The target is a DUF6572 domain-containing protein from Gammaproteobacteria, possibly a single domain of it: MSIEQIEVIDAIGIDKETNEVVLTISDHLPWDDEHMFLLQDKLNTYLEFIESEQLNDVYPEALNRSVRINITCAYELSEFAFEFVQNVKNLGVNLTYDVLKS

The starting binder is a 121-residue nanobody (VHH): QVQLQESGGGLVQAGGSLRLSCAASGRTLFIANMGWFRQAPGTEREFVAAINWLLGPTYYADSVKGRFTISIDKAKNTVYLQMNSLKPEDTAVYYCAADRRAKRLGDYDYWGQGTQVTVSS

Computed backbone of the complex, before any changes:
């Protein structure tokens, strides 16, 4: 499952250090304009999943936990992608990312 | 849930200008695109213009390019359609629409009630 499957939640788990439910976006794509539209659509699917009762129905361990969205990226974010992520965080979304290349 | 309220329609002579406004309320974080569609009597509803709320790109129907400009005021959750050089064929009910996906055409998720624009010759 990856960012290209817009209507799919790629992974759900618990971060044992923070006690958060983490919904992961698997992002294998290099950063360009098409990728930004995919990310926007993917995030909206995740936000709808979180705001509805779907998360608690599908993953009962999420009940009474804070929720975080994490983007696991194959490529370093472009300046535009970084600014977009910061703008989404400024709107109150608990959003993080990591980059697998190191 | 998102609610959309249009304003700014009216009667104007050919060559004139109008600015339409659409105020969005509710869960606007979910919106990817906002746009304008129009429908004249006896015709299908047609796309006019759209803007991606967070990413910024704008899109226009060929029939309005160079004459119409779409813009947003994020602080007011409002999208605008500036219509210049109006022609009688621009006469229609104009609908504001918003969608949770970055598409320009098709069935948008949320619609306003419409505002009449009439361009007299």
């Amino acid at each position: 499952m990856s960012i290209e499957q817009i209507e799919v939640i790629d992974a759900i788990g618990i971060d044992k250090e923070t006690n958060e439910v983490v919904l992961t976006i698997s992002d294998h794509l290099p950063w360009d304009d098409e990728h930004m539209f995919l990310l926007q659509d993917k995030l909206n699917t995740y936000l709808e999943f979180i705001e509805s009762e779907q998360l608690n129905d599908v993953y009962p361990e999420a009940l009474n936990r804070s929720v975080r969205i994490n983007i696991t990226c194959a490529y370093e974010l472009s300046e535009f992608a970084f600014e977009f992520v910061q703008n989404v965080k400024n709107l109150g979304v608990n959003l993080t990312y990591d980059v697998l290349k190191s | 849930q998102v609610q959309l309220q249009e304003s700014g329609g009216g009667l104007v002579q050919a060559g004139g200008s109008l600015r339409l406004s659409c105020a969005a309320s509710g869960r606007t974080l979910f919106i990817a695109n906002m746009g304008w569609f129009r429908q004249a009597p006896g015709t299908e509803r047609e796309f006019v213009a759209a803007i991606n709320w967070l990413l910024g790109p704008t899109y226009y129907a060929d029939s309005v390019k160079g004459r119409f400009t779409i813009s947003i005021d994020k602080a007011k959750n409002t999208v605008y359609l500036q219509m210049n050089s109006l022609k009688p064929e621009d006469t229609a009910v104009y609908y504001c629409a918003a969608d949770r996906r970055a598409k320009r055409l098709g069935d948008y998720d949320y619609w306003g009630q419409g505002t009449q624009v009439t361009v007299s010759s």

The site is mostly helical. Target residues M36, F37, L47, F80, F84, V88 and L91 supply hydrophobic surface, Q40, N44 and T45 offer hydrogen bonds, and E34, D41, E48 and E51 add negative charge. Loops contribute I6, E7 and V93. Numbering is sequential along each chain, with no antibody scheme applied.

The structures, and the effect of every sequence change, are computed rather than measured. Each mutant is made from and compared with the template, the best design up to that point, which is initially the starting nanobody.

The first mutant is L55I in CDR2, where the binder's leucine rests against target M36, F37, Q40, F80 and F84. It is predicted to bind worse. Isoleucine reaches the same residues, although binder R101, in another loop, loses touch with target I6. Moving the side chain's branch nearer the backbone probably makes for a less comfortable fit.

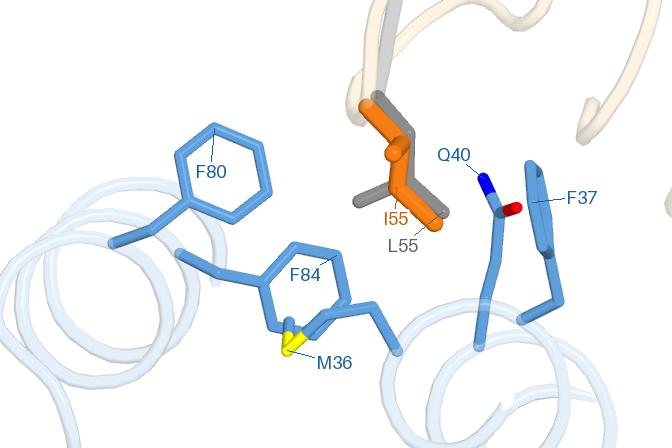
L55I beside target M36, F37, Q40, F80 and F84, with the old side chain gray, the new one orange and the target's residues blue. These views use one predicted model apiece and draw its polar contacts as dashes; only those that persist from model to model count as bonds in the text.

F30W enlarges a CDR1 ring that lies against target L47, E48 and E51, while its backbone hydrogen-bonds to N44. Predicted binding is about the same, and the template stays. Tryptophan keeps all of this and also leans on N44, so there seems to be room for a larger ring but no clear reward for it.

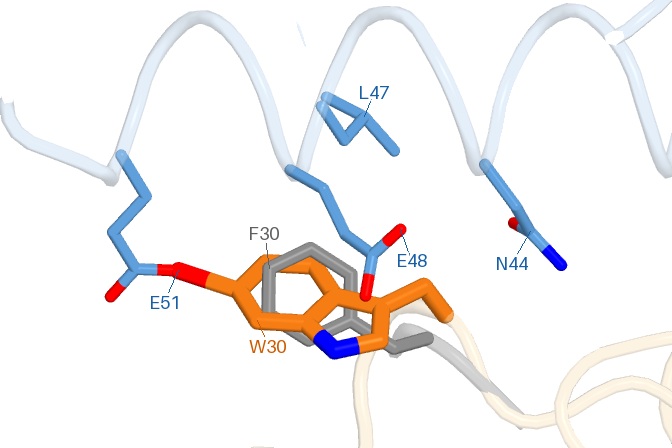
F30W with target N44, L47, E48 and E51.

Y59G/A102Y alters two loops. Binder Y59 in CDR2 only grazes target F37, while A102 in CDR3 sits against F37 and makes a backbone hydrogen bond to D41. The result is a large predicted loss, and the nanobody cannot be placed with confidence. Tyrosine may be too bulky so near the target helix, or glycine may loosen CDR2; the pair does not separate these possibilities.

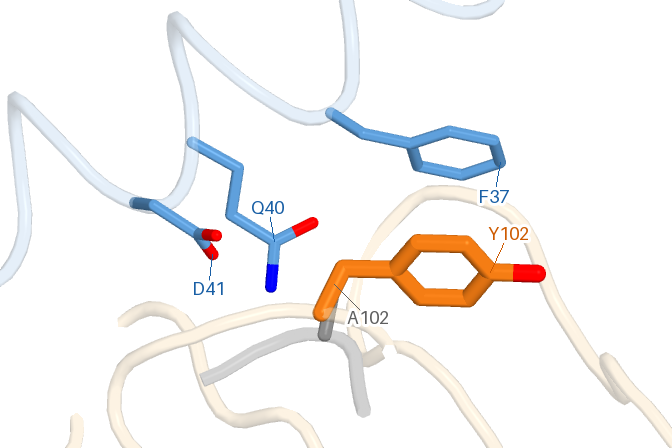
A102Y with target F37, Q40 and D41.

R101V replaces a CDR3 arginine that forms a salt bridge with target E7, hydrogen-bonds to T45 and lies along I6 and D41. This is predicted to diminish binding sharply. Valine merely brushes D41, and the neighboring binder R100 no longer rests on target E48. The site apparently needs the arginine's reach and charged, hydrogen-bonding tip, which a short hydrocarbon cannot supply.

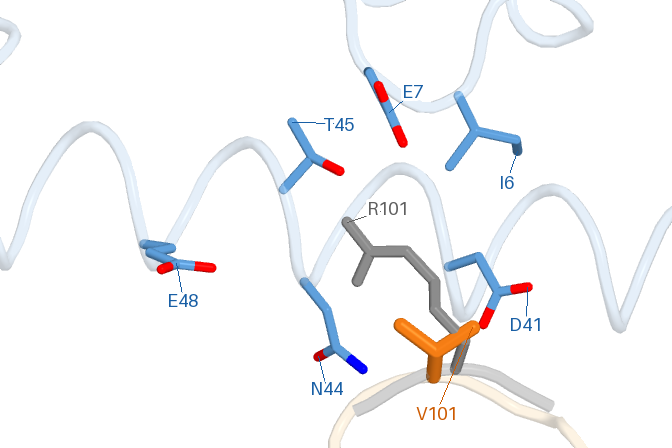
R101V with target I6, E7, D41, N44, T45 and E48.

F30M/L55E changes both the binder ring beside target L47, E48 and E51 and the leucine in the patch around M36, F37, F80 and F84. The mutant is predicted to bind far worse. No reliable pose emerges. Putting a carboxylate among hydrophobic side chains is a likely cost, though the loss of the ring at position 30 may contribute.

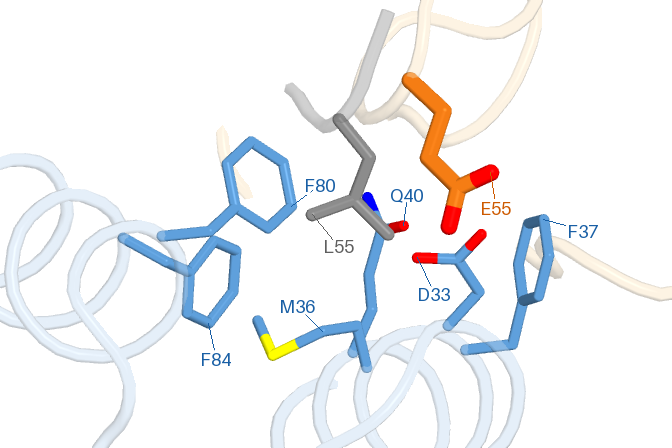
L55E with target D33, M36, F37, Q40, F80 and F84.

L55F puts an aromatic ring in place of the leucine that meets target M36, F37, Q40, F80 and F84. A steep predicted loss follows, with the binder's position left uncertain. Phenylalanine is hydrophobic too, so its size and rigidity are the probable trouble. Taken with isoleucine, it suggests that this patch selects for shape.

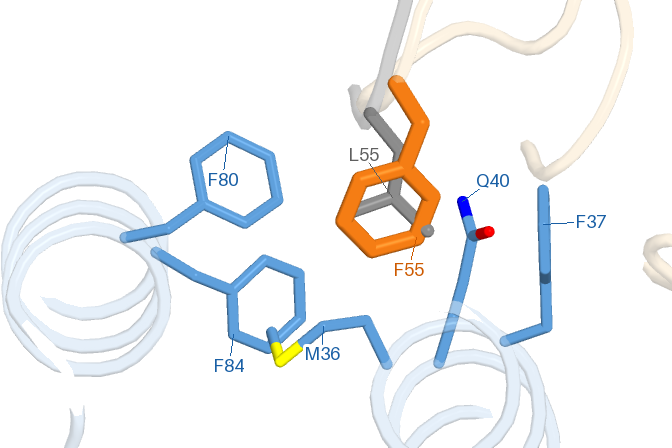
L55F with target M36, F37, Q40, F80 and F84.

N52L/L55I makes two replacements in CDR2, at the asparagine that hydrogen-bonds to target Q40 and the leucine lying against Q40 and its hydrophobic neighbors. It is predicted to bind much worse, and no dependable complex is obtained. L55I alone on this template costs less and keeps a pose, so N52L appears to add harm, plausibly because leucine cannot make the hydrogen bond.

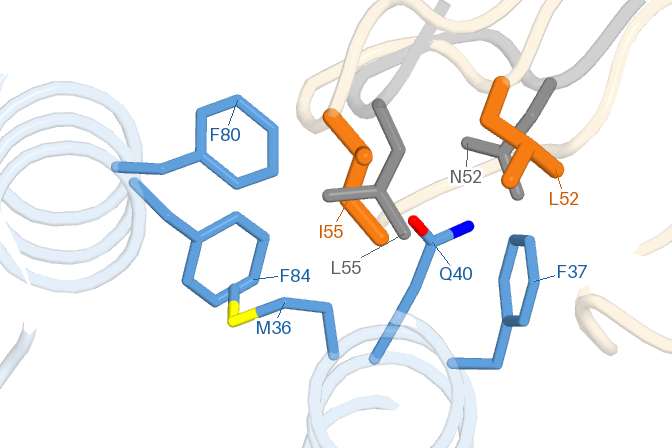
N52L and L55I with target M36, F37, Q40, F80 and F84.

In L54D/A102I, the binder gives up a CDR2 leucine touching target F84 and L91 and the alanine next to F37 and D41. The predicted loss is large, and the binding mode is unresolved. Aspartate is a poor partner for hydrophobic surface, and isoleucine may crowd the helix, but neither can be blamed alone.

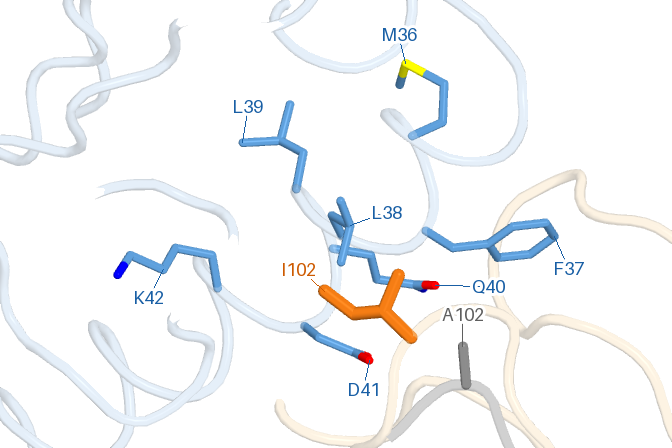
A102I, laid onto the template's pose, with the target stretch from M36 to K42.

N52D exchanges the binder amide that hydrogen-bonds to target Q40 for a carboxylate of nearly the same shape. It is predicted to diminish binding severely, leaving no trustworthy pose. Aspartate cannot donate a side-chain hydrogen bond, and it brings negative charge to an acidic target. Along with N52L, this points to a need for a neutral polar group here.

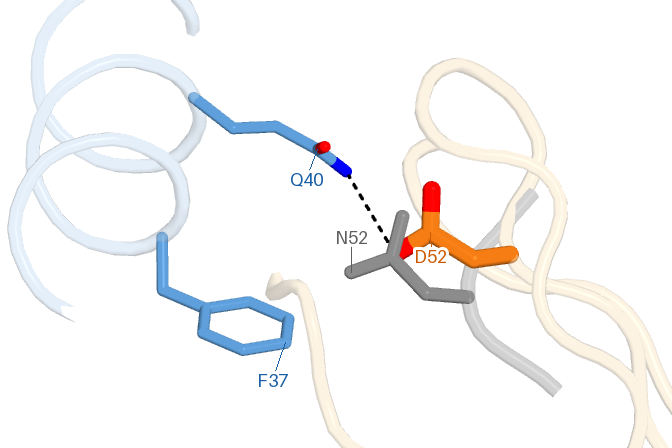
N52D with target F37 and Q40.

W53T/A102S replaces a CDR2 tryptophan that has no consistent target contact and the alanine that touches target F37 and bonds through its backbone to D41. The mutant is predicted to bind better and becomes the template. Serine preserves both interactions and adds a side-chain hydrogen bond to D41. T53 only skims Q40, while binder L29 loses contact with target V93 and binder L54 with L91. The new hydrogen bond is an attractive explanation, though this pair alone cannot assign the credit.

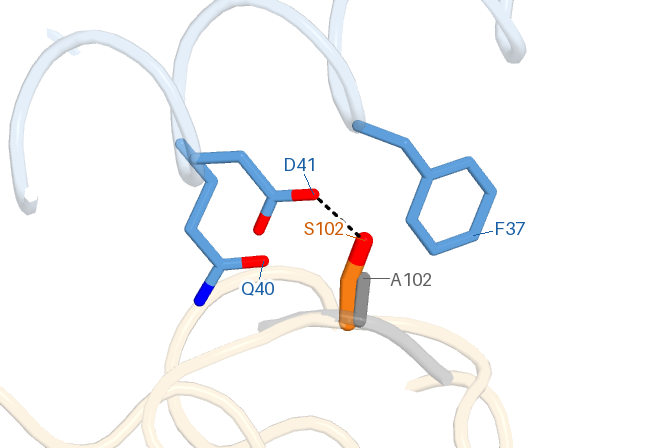
A102S with target F37, Q40 and D41.

On the new template, L55I again replaces the leucine lying against target M36, F37, Q40, F80 and F84. Here it is predicted to bind far worse. Isoleucine holds M36, F37 and F80 but lets go of Q40 and F84. Elsewhere, binder L29 meets target L47, N52 meets F37, and T53 hydrogen-bonds to Q40. The nanobody seems to shift around the altered side chain, and the added contacts do not make up for it.

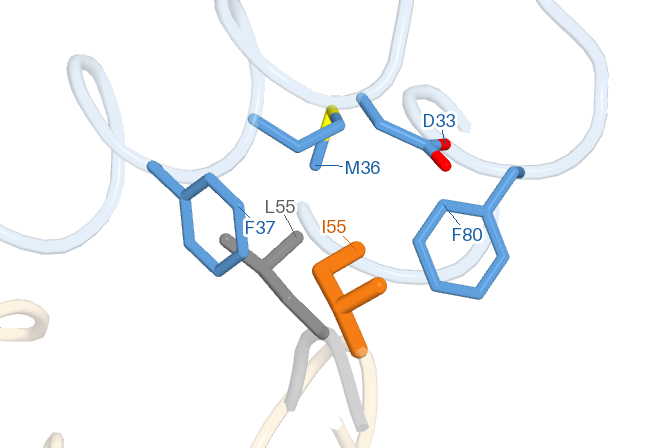
L55I, with the old binder laid onto the new pose, beside target D33, M36, F37 and F80.

K103R changes a CDR3 lysine that forms a salt bridge with target E34 and lies against F37. It is predicted to boost binding and is carried forward, so the template now holds W53T/A102S/K103R. Arginine has the same partners, and the contacts alone do not explain the gain. Its broad, flat guanidinium group may pair better with the carboxylate or sit better against the ring.

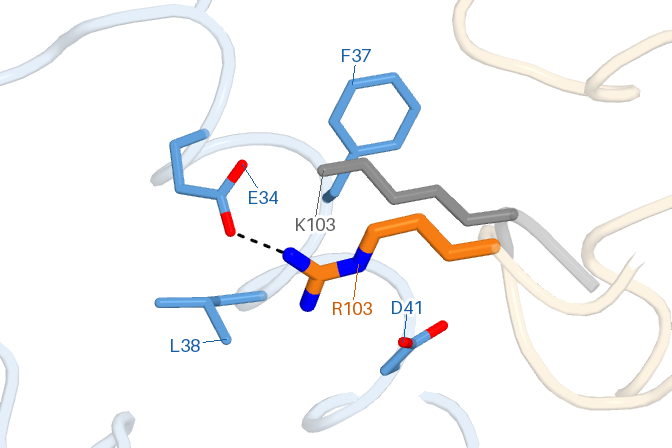
K103R with target E34, F37, L38 and D41.

L29R/L55I replaces a CDR1 leucine touching target L91 together with the CDR2 leucine in the patch around F37 and F80. This mutant is predicted to bind worse. R29 keeps L91 and adds a salt bridge to E51 and a hydrogen bond to the backbone of G92. I55 retains the leucine's partners, but binder S102 comes away from target F37. L55I is the likelier liability, given its earlier results, and the arginine's own effect is unclear.

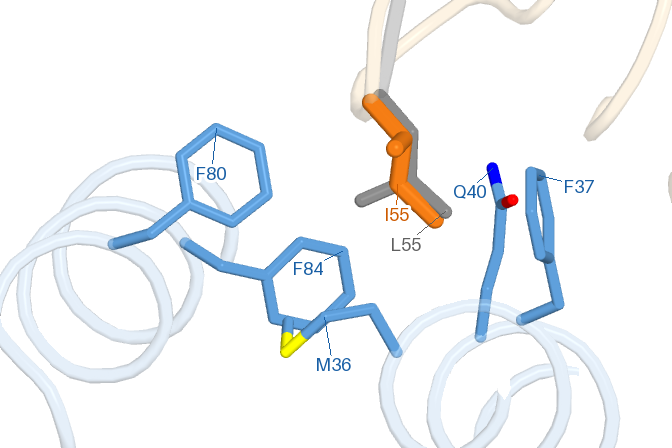
L55I with target M36, F37, Q40, F80 and F84.

R27I/P57L alters a CDR1 arginine and a CDR2 proline. Binder R27 forms a salt bridge with target E51 in the starting design but hardly reaches it in this template, and P57 rests on F37. The outcome is a large predicted loss. The new residues keep much the same contacts, yet binder L55 loses target M36 and Q40, and F30 loses E48. Meanwhile binder L29 picks up L47, N52 picks up F37, and L54 picks up M36. Proline may be holding CDR2 in shape for L55, although the removed positive charge could also matter.

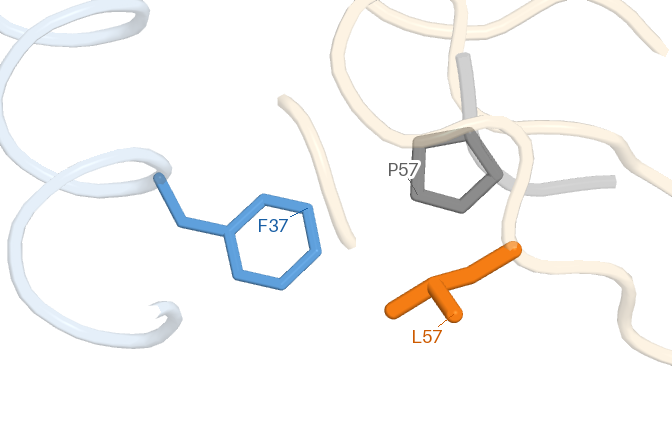
P57L with target F37.

D107Y replaces a CDR3 aspartate with no lasting contact to the target. It is predicted to diminish binding. Tyrosine finds no steady partner either, and binder S102 loses its contact with target F37. The effect is presumably indirect, perhaps because the aspartate helps to organize this arginine-rich loop.

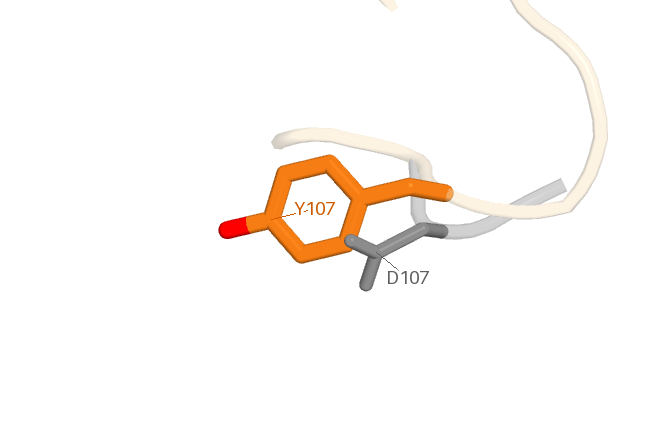
D107Y, with no target residue close enough to be drawn.

L29R/R104D changes the binder leucine on target L91 and a CDR3 arginine that makes no regular target contact. The pair is predicted to bind worse. R29 again forms a salt bridge with E51, this time without touching L91, and D104 remains unengaged. The lost hydrophobic contact or the charge reversal near an acidic target could be responsible.

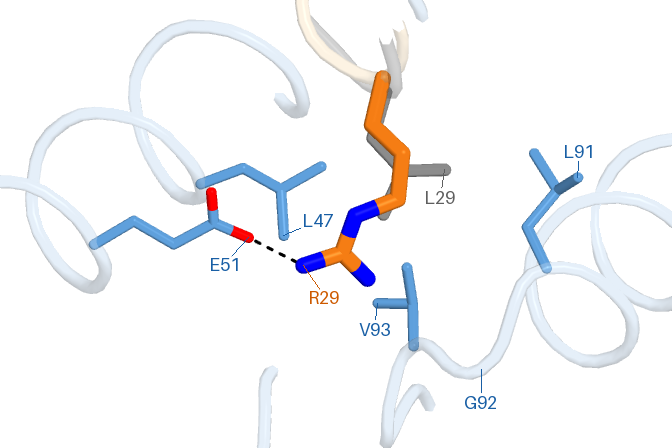
L29R with target L47, E51, L91, G92 and V93.

L54Y/R100Y introduces two tyrosines. Binder L54 touches target F84, and R100 in CDR3 has a salt bridge to E48 and a backbone hydrogen bond to N44. A predicted loss results. Y54 spreads across Q40, F84 and L91, binder A32 gains a backbone hydrogen bond to Q40, and R101 gains a bond to the backbone of D41. Y100 keeps the N44 bond but cannot form the salt bridge. That missing charge pair may outweigh the additions, though neither replacement is tested alone.

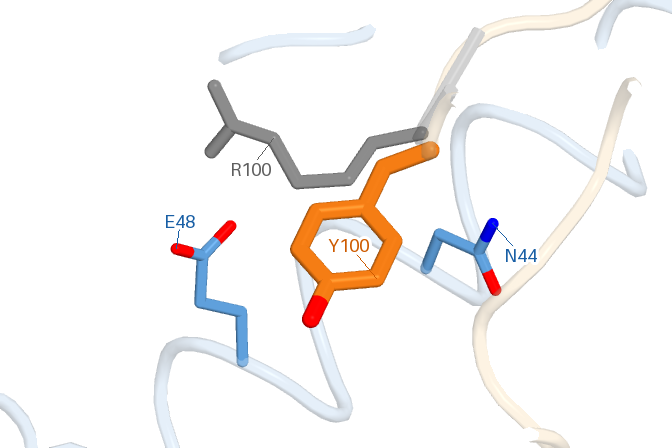
R100Y with target N44 and E48.

S102A removes the hydroxyl from the binder serine, which touches target F37 and bonds to D41 through both backbone and side chain. It is predicted to bind worse. Alanine keeps F37 and the backbone bond, losing only the side-chain hydrogen bond. This isolates the serine's contribution and supports its part in the predicted gain from W53T/A102S, while the value of T53 stays unknown.

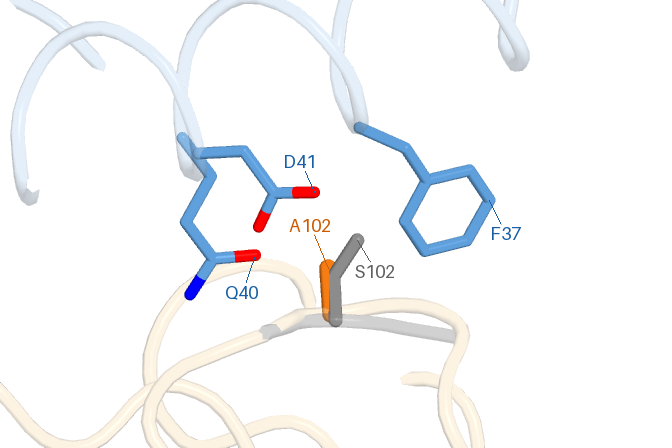
S102A with target F37, Q40 and D41.

F30S/S102A removes the binder ring on target L47, E48 and E51 as well as the hydroxyl bonded to D41. It is predicted to diminish binding greatly. S30 keeps the backbone bond to N44 and nestles against that residue, but reaches none of the ring's partners, and A102 again lacks the side-chain bond. The loss exceeds that of S102A alone, which suggests that the ring's coverage matters and fits the tolerance of tryptophan here.

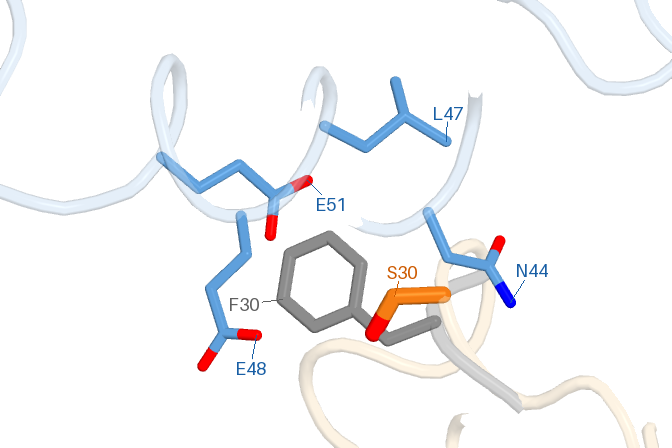
F30S with target N44, L47, E48 and E51.

The best design overall carries W53T/A102S/K103R. It has a confidently modelled interface and is predicted to bind far better than the starting nanobody: QVQLQESGGGLVQAGGSLRLSCAASGRTLFIANMGWFRQAPGTEREFVAAINTLLGPTYYADSVKGRFTISIDKAKNTVYLQMNSLKPEDTAVYYCAADRRSRRLGDYDYWGQGTQVTVSS

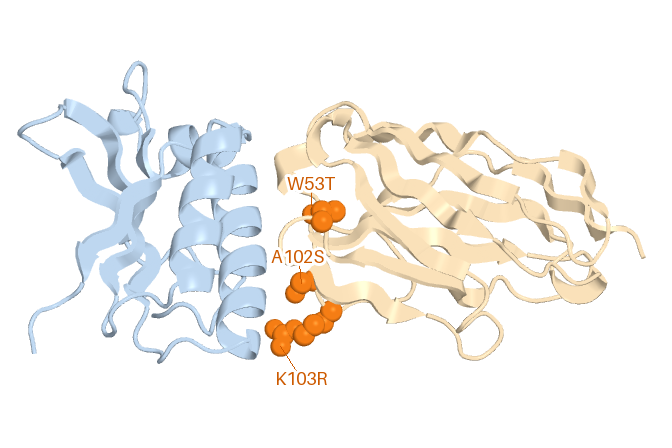
The final complex, with the target pale blue, the binder pale orange and the side chains that differ from the start as orange spheres.

Against this target, the predictions favor a closely fitted hydrophobic CDR2 beside a positively charged CDR3. Binder position 55 wants leucine for the patch formed by target M36, F37, Q40, F80 and F84, and position 52 wants asparagine to hydrogen-bond with Q40. In CDR1, position 30 suits a large aromatic side chain, phenylalanine or tryptophan, over target L47, E48 and E51.

In CDR3, the predictions favor arginine at 101 for target E7 and T45, serine at 102 for D41, and arginine over lysine at 103 for E34 and F37. Binder R100 against target E48, L29 on L91, L54 on F84 and P57 on F37 are worth keeping too, though the evidence for them comes only from paired replacements.

The changes to avoid are isoleucine or phenylalanine at 55, aspartate at 52, and short side chains at 30 or 101. More tentatively, the predictions disfavor bulk at 102 and acidic residues at 54, 55 or 104. Residues away from the target, such as binder D107, are not necessarily free to change, and added contacts do not by themselves bring a predicted gain.